Engineer: The target is an ArsR family transcriptional regulator from an Anaerolineae bacterium: MAVQCVRSKVEAPSLTSDLSRLAEWLRVLGEPSRLQIFQLLMQGTYCNCELGKVLSMAPNLISHHLRVLREAGLITAERDPRDARWVYYSINRQALEALHHACGELFDPRRLGERRPACGPRNGDQNG

The starting design is a 64-residue minibinder: SELEELIDRFLDGEMSESDFYEAFDDYIIDLLGGKKPSDEAYKKAAKKIQEYFQRKREERKRRQ

Predicted structure:
């Protein structure tokens, strides 16, 4: 008697641009320091040195994490119009809204299905 | 060296703190072969470079 895996008719979901973007955002925010920075920026605008002092983090690490967040599109940087030596960081609202929506869609418990596997031990014995 | 010149310009007051740490980050990323180094690789390289920076800053204080 052979165990047989029935071919599934379920097609693999393609990796859409929206799902790829969500995966990148989750990778970026999965680093604890970057998550802490993001949490602080949800309060409003900070400069680099303030973030370093609050988090007790070396300036080069803060700068690197801010670059990673900015390149992922999660935050924006703006130089002070009166003195370009000062750079201010804020949440990118459009990215925040997209992230919130994507997470709400993907992780909604109401979408949890009751699908059962199509494969398993051969049971035709009992129909037969 | 490129790193030494960068550090000297910063310590001479020729760069803002923000511009210095952006260039410092660029140097480390380039050292690691370009875009998107792993967080672990970045942290390891950055520690070595930060130690070098601290040493140069201390040497400069002694010459004053």
């Amino acid at each position: 008697m052979a165990v047989q895996c029935v071919r599934s008719k379920v097609e693999a979901p393609s990796l859409t641009s929206d799902l790829s973007r969500l995966a990148e955002w989750l990778r970026v925010l999965g680093e604890p320091s970057r998550l802490q920075i993001f949490q602080l920026l949800m309060q409003g605008t900070y400069c680099n040195c303030e973030l370093g002092k609050v988090l007790s983090m070396a300036p080069n690490l803060i700068s690197h994490h801010l670059r990673v967040l900015r390149e992922a599109g999660l935050i924006t940087a703006e130089r002070d119009p009166r003195d370009a030596r000062w750079v201010y960081y804020s949440i990118n609202r459009q990215a925040l809204e997209a992230l919130h929506h994507a997470c709400g869609e993907l992780f909604d418990p109401r979408r949890l299905g009751e699908r059962r596997p199509a494969c398993g031990p051969r049971n035709g014995d009992q129909n037969g | 060296s490129e790193l030494e010149e960068l550090i000297d310009r910063f310590l001479d007051g020729e760069m803002s703190e923000s511009d210095f740490y952006e260039a410092f980050d660029d140097y480390i990323i380039d050292l690691l072969g370009g875009k998107k180094p792993s967080d672990e690789a970045y942290k390891k390289a950055a520690k070595k470079i930060q130690e070098y920076f601290q040493r140069k800053r201390e040497e400069r204080k002694r010459r004053q």

Where do they meet?

Analyst: The binder's second and third helices lie against the target's helical stretch from Pro59 to Arg70, with Arg34 and Arg79 nearby. Every structure and outcome here is a computational prediction, and nothing is measured in an assay.

Engineer: The first mutant changes binder Ala46 to Leu. That alanine, in the third helix, grazes target Asn60.

Analyst: It ranks far lower than the start, our baseline, and has no reliable pose. Leucine may be too bulky so close to the target.

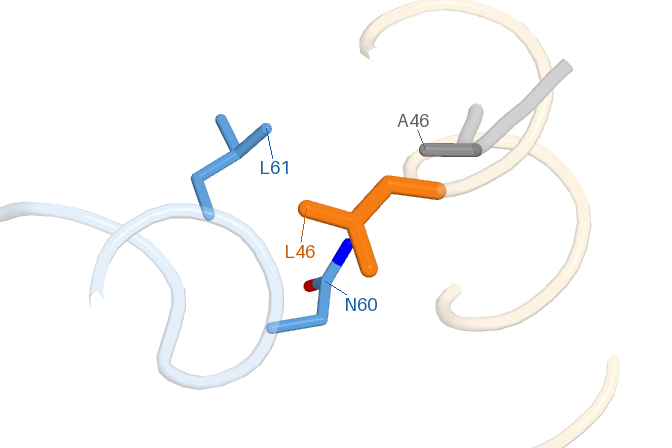
Ala46 to Leu overlaid on the baseline pose near target Asn60 and Leu61, with the old side chain gray, the new orange and target residues blue. In every panel, a dashed line is a polar contact in that particular model; the text follows the consensus of the predictions, so the two can differ.

Engineer: What about Glu22 to Met, Asp25 to Gly and Asp26 to Glu together? All are second-helix acids that pair with target Arg67. Glu22 also reaches target Arg70, and Asp25 hydrogen-bonds to target His64.

Analyst: The modelled interface deteriorates sharply, leaving no dependable placement. Lost negative charge is a plausible cause, and glycine can loosen a helix, but the effects can't be separated.

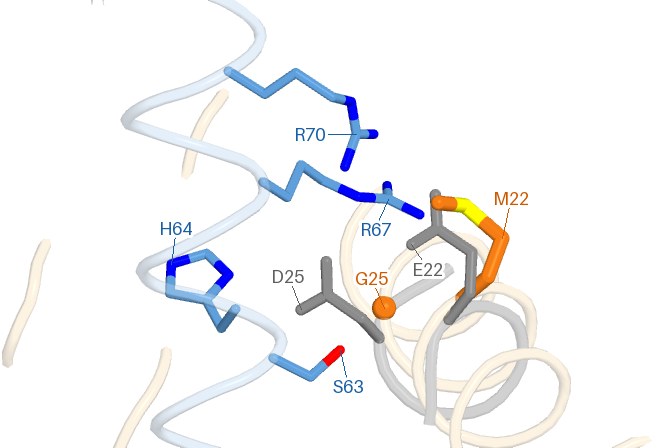
Glu22 to Met and Asp25 to Gly overlaid on the baseline pose, with target His64, Arg67 and Arg70.

Engineer: And Asp25 to Glu alone, at that contact with target His64 and Arg67?

Analyst: The calculation strongly disfavors it, and the pose is uncertain. The charge is unchanged, so the extra methylene probably carries the carboxylate past its partners.

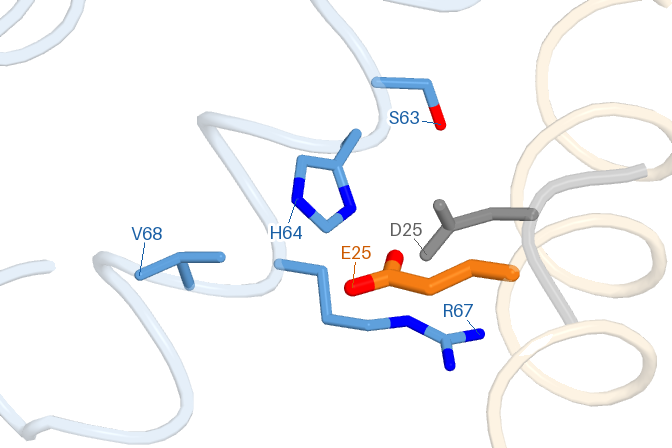
Asp25 to Glu overlaid on the baseline pose, with target His64 and Arg67.

Engineer: Next come Glu22 to Asp, Lys44 to Arg and Ala45 to Leu. Glu22 bridges target Arg67 and Arg70, while the others, in the third helix, have no lasting target contact.

Analyst: This ranks much worse, with no trustworthy pose. Aspartate may fall short of the arginines, though the other substitutions could disturb the binder itself.

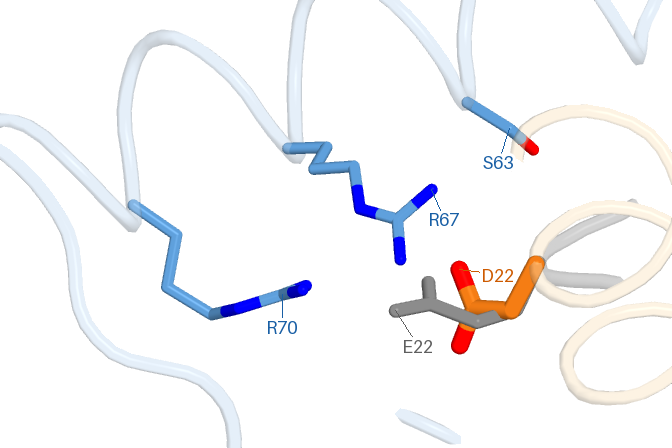
Glu22 to Asp, with target Ser63, Arg67 and Arg70.

Engineer: Take Phe24 to Asn, Asp39 to Glu and Tyr42 to Ser. On the target, Phe24 rests against Asn60, Asp39 pairs with Arg34 beside Glu31, and Tyr42 covers Leu61 and His64.

Analyst: By the score it is far inferior, and its placement is unresolved. Removing both rings presumably costs packing, but no single substitution can be blamed.

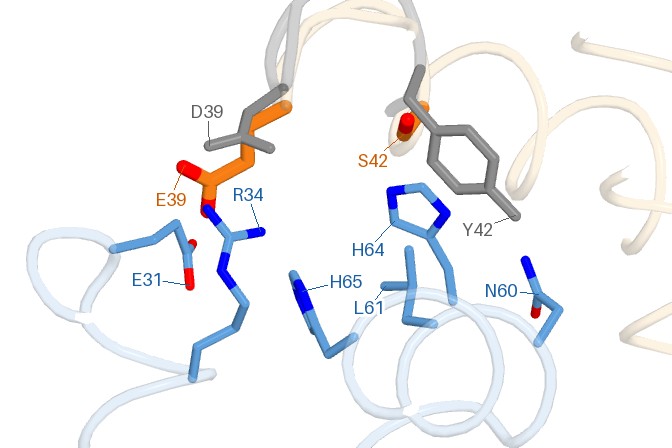
Asp39 to Glu and Tyr42 to Ser overlaid on the baseline pose, with target Glu31, Arg34, Leu61 and His64.

Engineer: How about Lys43 to His? This third-helix lysine only brushes target Leu61.

Analyst: The ranking is essentially level, so the baseline stays. Histidine makes the same glancing contact, suggesting that little depends on it.

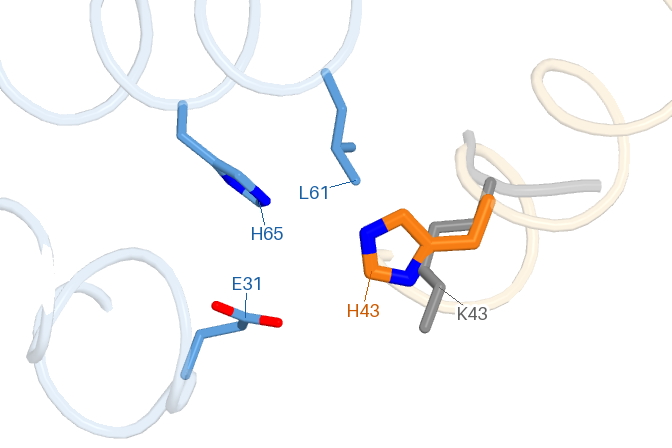
Lys43 to His, with target Glu31, Leu61 and His65.

Engineer: What does Asp39 to His do, at the salt bridge with target Arg34?

Analyst: It ranks far lower, without a credible pose. Histidine is larger and lacks the negative charge, so it likely can't replace that pairing.

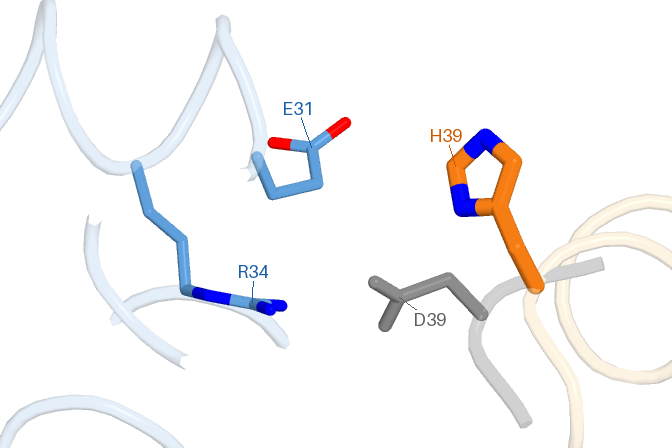
Asp39 to His overlaid on the baseline pose, with target Glu31 and Arg34.

Engineer: And Tyr42 to Asp, where the ring lies on target Leu61 and His64?

Analyst: There is a steep deterioration in the modelled interface, and no settled placement. A short, charged side chain is probably poor cover for leucine's nonpolar surface.

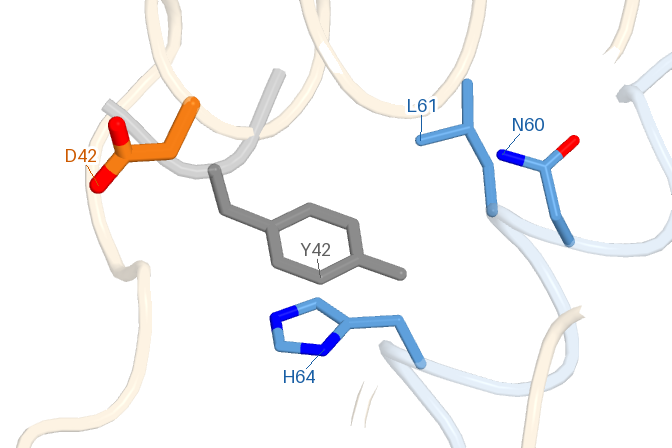
Tyr42 to Asp overlaid on the baseline pose, with target Asn60, Leu61 and His64.

Engineer: Consider Glu22 to Phe. Besides its salt bridges, the glutamate has a backbone hydrogen bond with target Arg67.

Analyst: That is heavily disfavored by the calculation, which finds no convincing pose. Rings can stack on arginine, but this spot seems to need the acid's charge.

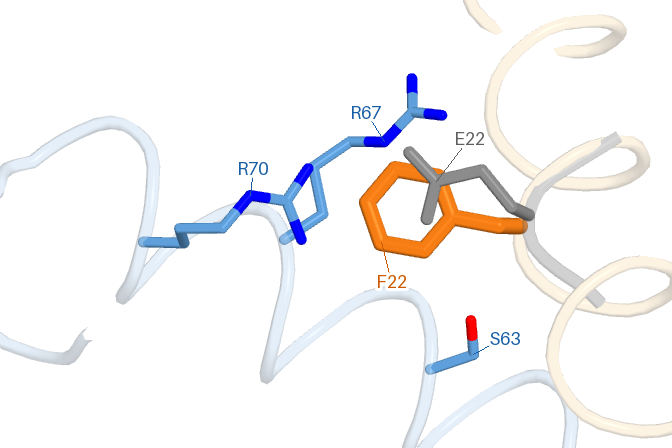
Glu22 to Phe overlaid on the baseline pose, with target Ser63, Arg67 and Arg70.

Engineer: What about Ile49 to Val, in the third helix, with no persistent target contact?

Analyst: It ranks higher and becomes the baseline. Valine makes no steady contact either. Binder Lys36 is no longer close to the like charge of target Arg27, but the contacts don't clearly explain the gain.

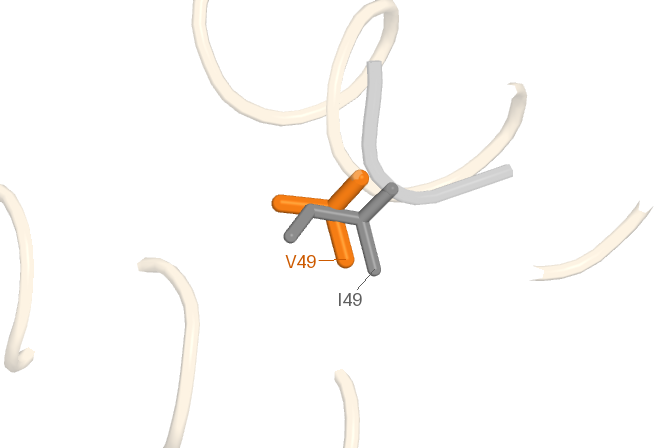
Ile49 to Val, with no target residue near enough to draw.

Engineer: On that baseline, take Tyr21 to Leu. The second-helix tyrosine sits against target Pro59 and Asn60.

Analyst: The mutant ranks much worse and can't be placed reliably. Flat aromatic rings pack well on proline, and branched leucine probably can't supply that face.

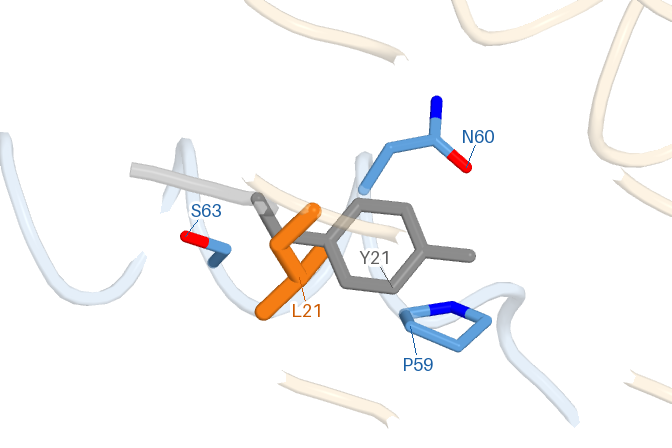
Tyr21 to Leu, with target Pro59, Asn60 and Ser63.

Engineer: Now Asp26 to Ala, Asp39 to Asn and Gln50 to Ile. The aspartates pair with target Arg67 and Arg34 respectively, and third-helix Gln50 skims target Asn60.

Analyst: The combination is greatly inferior by the score, with an uncertain pose. Neutralizing the acids is the likely cost, though each substitution's share is unknown.

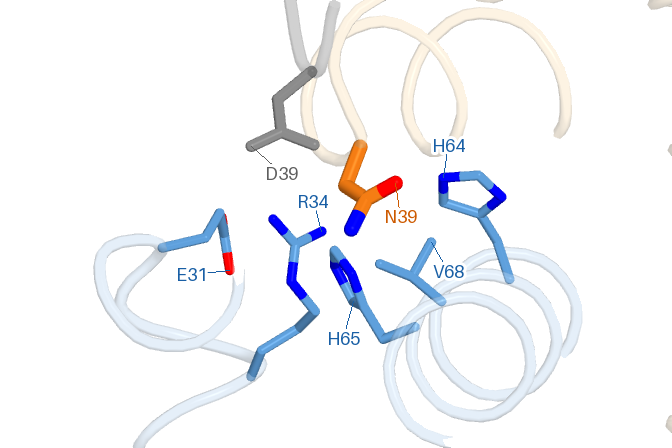
Asp39 to Asn overlaid on the baseline pose, with target Glu31 and Arg34.

Engineer: And Glu17 to Arg? It begins the second helix and keeps no regular target contact.

Analyst: It ranks far lower, and no firm pose emerges. Direct contacts don't account for this. Added positive charge may be unwelcome near an arginine-rich site, or at the start of a helix.

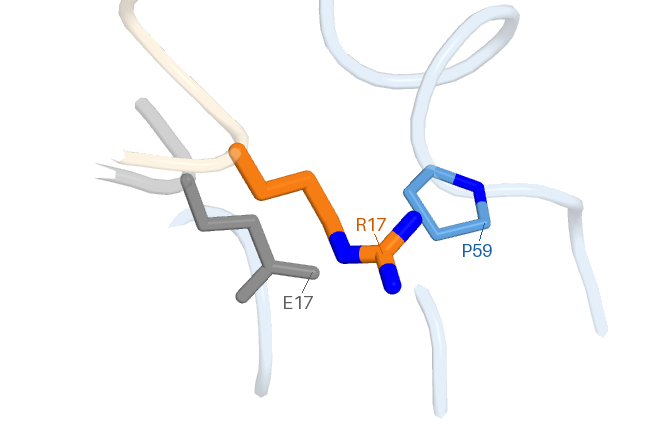
Glu17 to Arg overlaid on the baseline pose, with target Pro59.

Engineer: What of Asp25 to Asn, facing target His64 and Arg67?

Analyst: The modelled interface deteriorates badly, and the placement is doubtful. Asparagine keeps the size but loses the charge. Taken with the glutamate mutant, this suggests the position needs both.

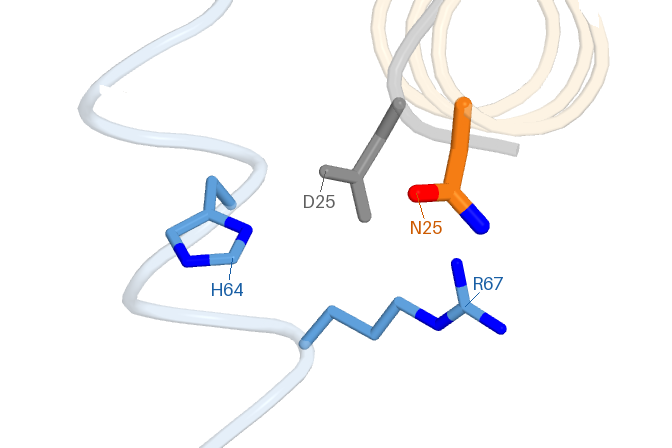
Asp25 to Asn, with target His64 and Arg67.

Engineer: Then Phe24 to Trp, Ile29 to Val and Asp39 to Leu. Their target partners are Asn60 for Phe24, Arg67 for second-helix Ile29, and Glu31 and Arg34 for Asp39.

Analyst: The calculation disfavors this by a wide margin and gives no dependable pose. Losing Asp39 could suffice, judging by the histidine mutant, but the others may contribute.

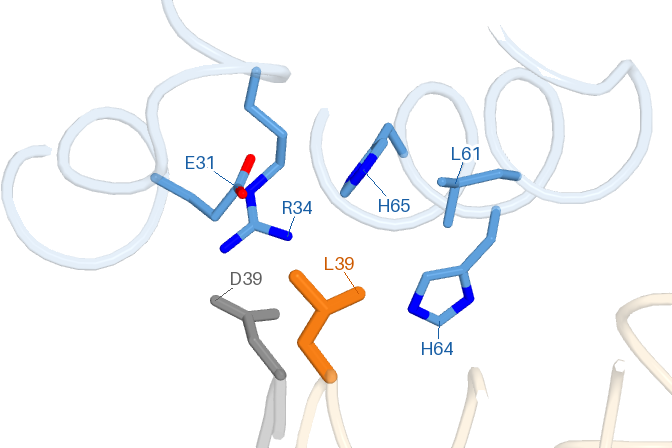
Asp39 to Leu, with target Glu31, Arg34 and His64.

Engineer: How about Ser18 to Phe, Tyr42 to Phe and Gln50 to Asp? Second-helix Ser18 lightly touches target Arg85 and Val87, Tyr42 covers target Leu61 and His64, and Gln50 grazes target Asn60.

Analyst: This one is superior by the score, and all three carry forward. Phe18 packs against target Arg79 and Val87, Phe42 keeps the contact with target His64, and Asp50 settles against target Asn60. The added packing on the target's strands may help, but no mutant isolates it.

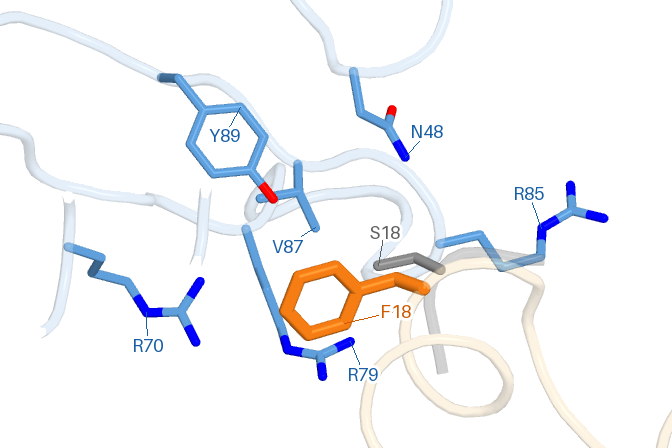
Ser18 to Phe, with target Arg79, Arg85, Val87 and Tyr89.

Engineer: From there, what does Asp39 to Ala do beside target Glu31 and Arg34?

Analyst: It ranks much worse. Alanine still touches Glu31, but the Arg34 salt bridge is gone, which is the likely reason. Elsewhere, binder Glu22 gains packing on target Arg67, binder Ala46 gains a backbone hydrogen bond with target Asn60, and binder Ser16 leaves target Arg85.

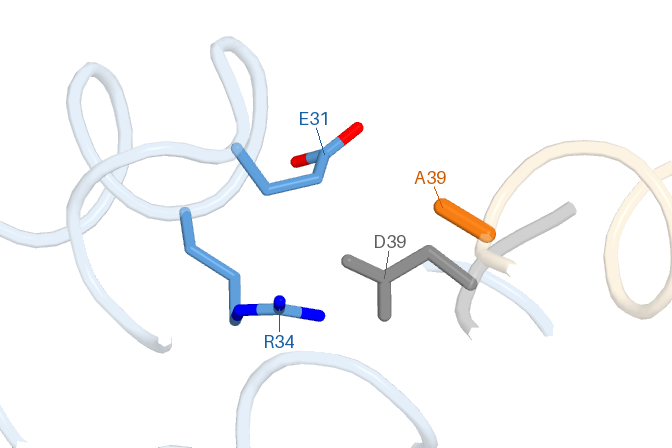
Asp39 to Ala, with target Glu31 and Arg34.

Engineer: And Phe24 to Gln, where the second-helix ring leans on target Asn60?

Analyst: The modelled interface improves, making this the baseline. Gln24 hydrogen-bonds to Asn60, and binder Ala46 gains a backbone hydrogen bond with the same residue. An amide plausibly suits that polar partner better than a ring does. The earlier asparagine came with other substitutions, so it is no fair comparison.

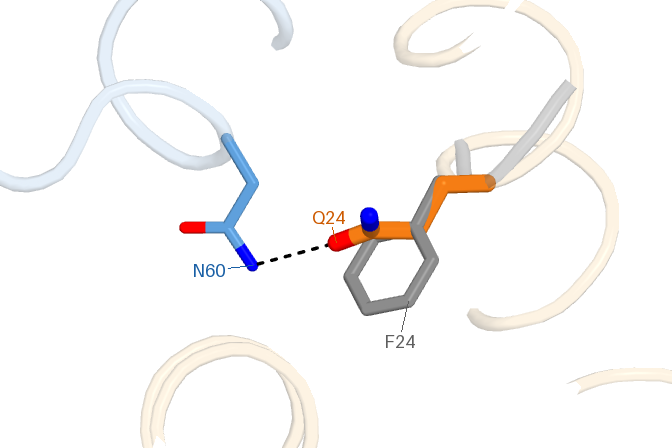
Phe24 to Gln, with target Asn60.

Engineer: What about Arg57 to Glu, far along the third helix and without steady target contact?

Analyst: It ranks about the same and isn't kept. Glu57 also stays clear of the target, which may be why the charge reversal matters little. Binder Phe18 picks up packing on target Arg70.

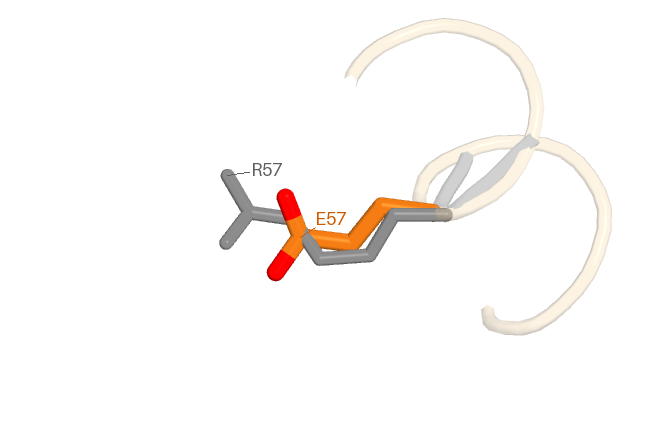
Arg57 to Glu, with no target residue within drawing range.

Engineer: Which design is best overall?

Analyst: The one combining Ser18 to Phe, Phe24 to Gln, Tyr42 to Phe, Ile49 to Val and Gln50 to Asp: SELEELIDRFLDGEMSEFDFYEAQDDYIIDLLGGKKPSDEAFKKAAKKVDEYFQRKREERKRRQ

It ranks far higher than the start, with a confidently predicted interface. Here binder Phe42 touches target Leu61 as well as His64, and binder Lys36 is again near target Arg27.

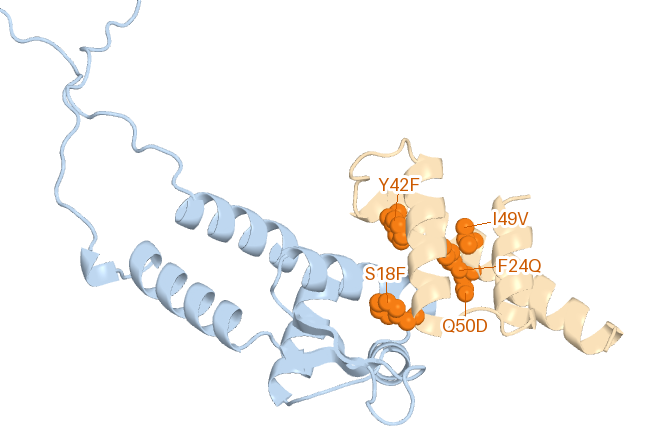
The final complex, with the target pale blue, the binder pale orange and side chains that differ from the start as orange spheres.

Engineer: So what does this target want from a binder?

Analyst: The predictions favor acids placed precisely against its arginines. Binder Glu22 serves target Arg67 and Arg70, Asp25 serves target His64 and Arg67, and Asp39 serves target Arg34. Binder Asp19 and Asp26 pair with target Arg79 and Arg67, though neither is changed alone.

They also favor aromatic rings at binder position 21, over target Pro59, and position 42, over target Leu61 and His64. Binder Phe18 on target Arg79 and Val87 belongs to a favored combination. Around target Asn60, they prefer a hydrogen-bonding glutamine at binder position 24 and a small residue at 46. Valine is favored at 49, for unclear reasons.

On these predictions, avoid neutralizing binder positions 22, 25 or 39, lengthening Asp25, removing the rings at 21 or 42, adding bulk at 46, or placing arginine at 17.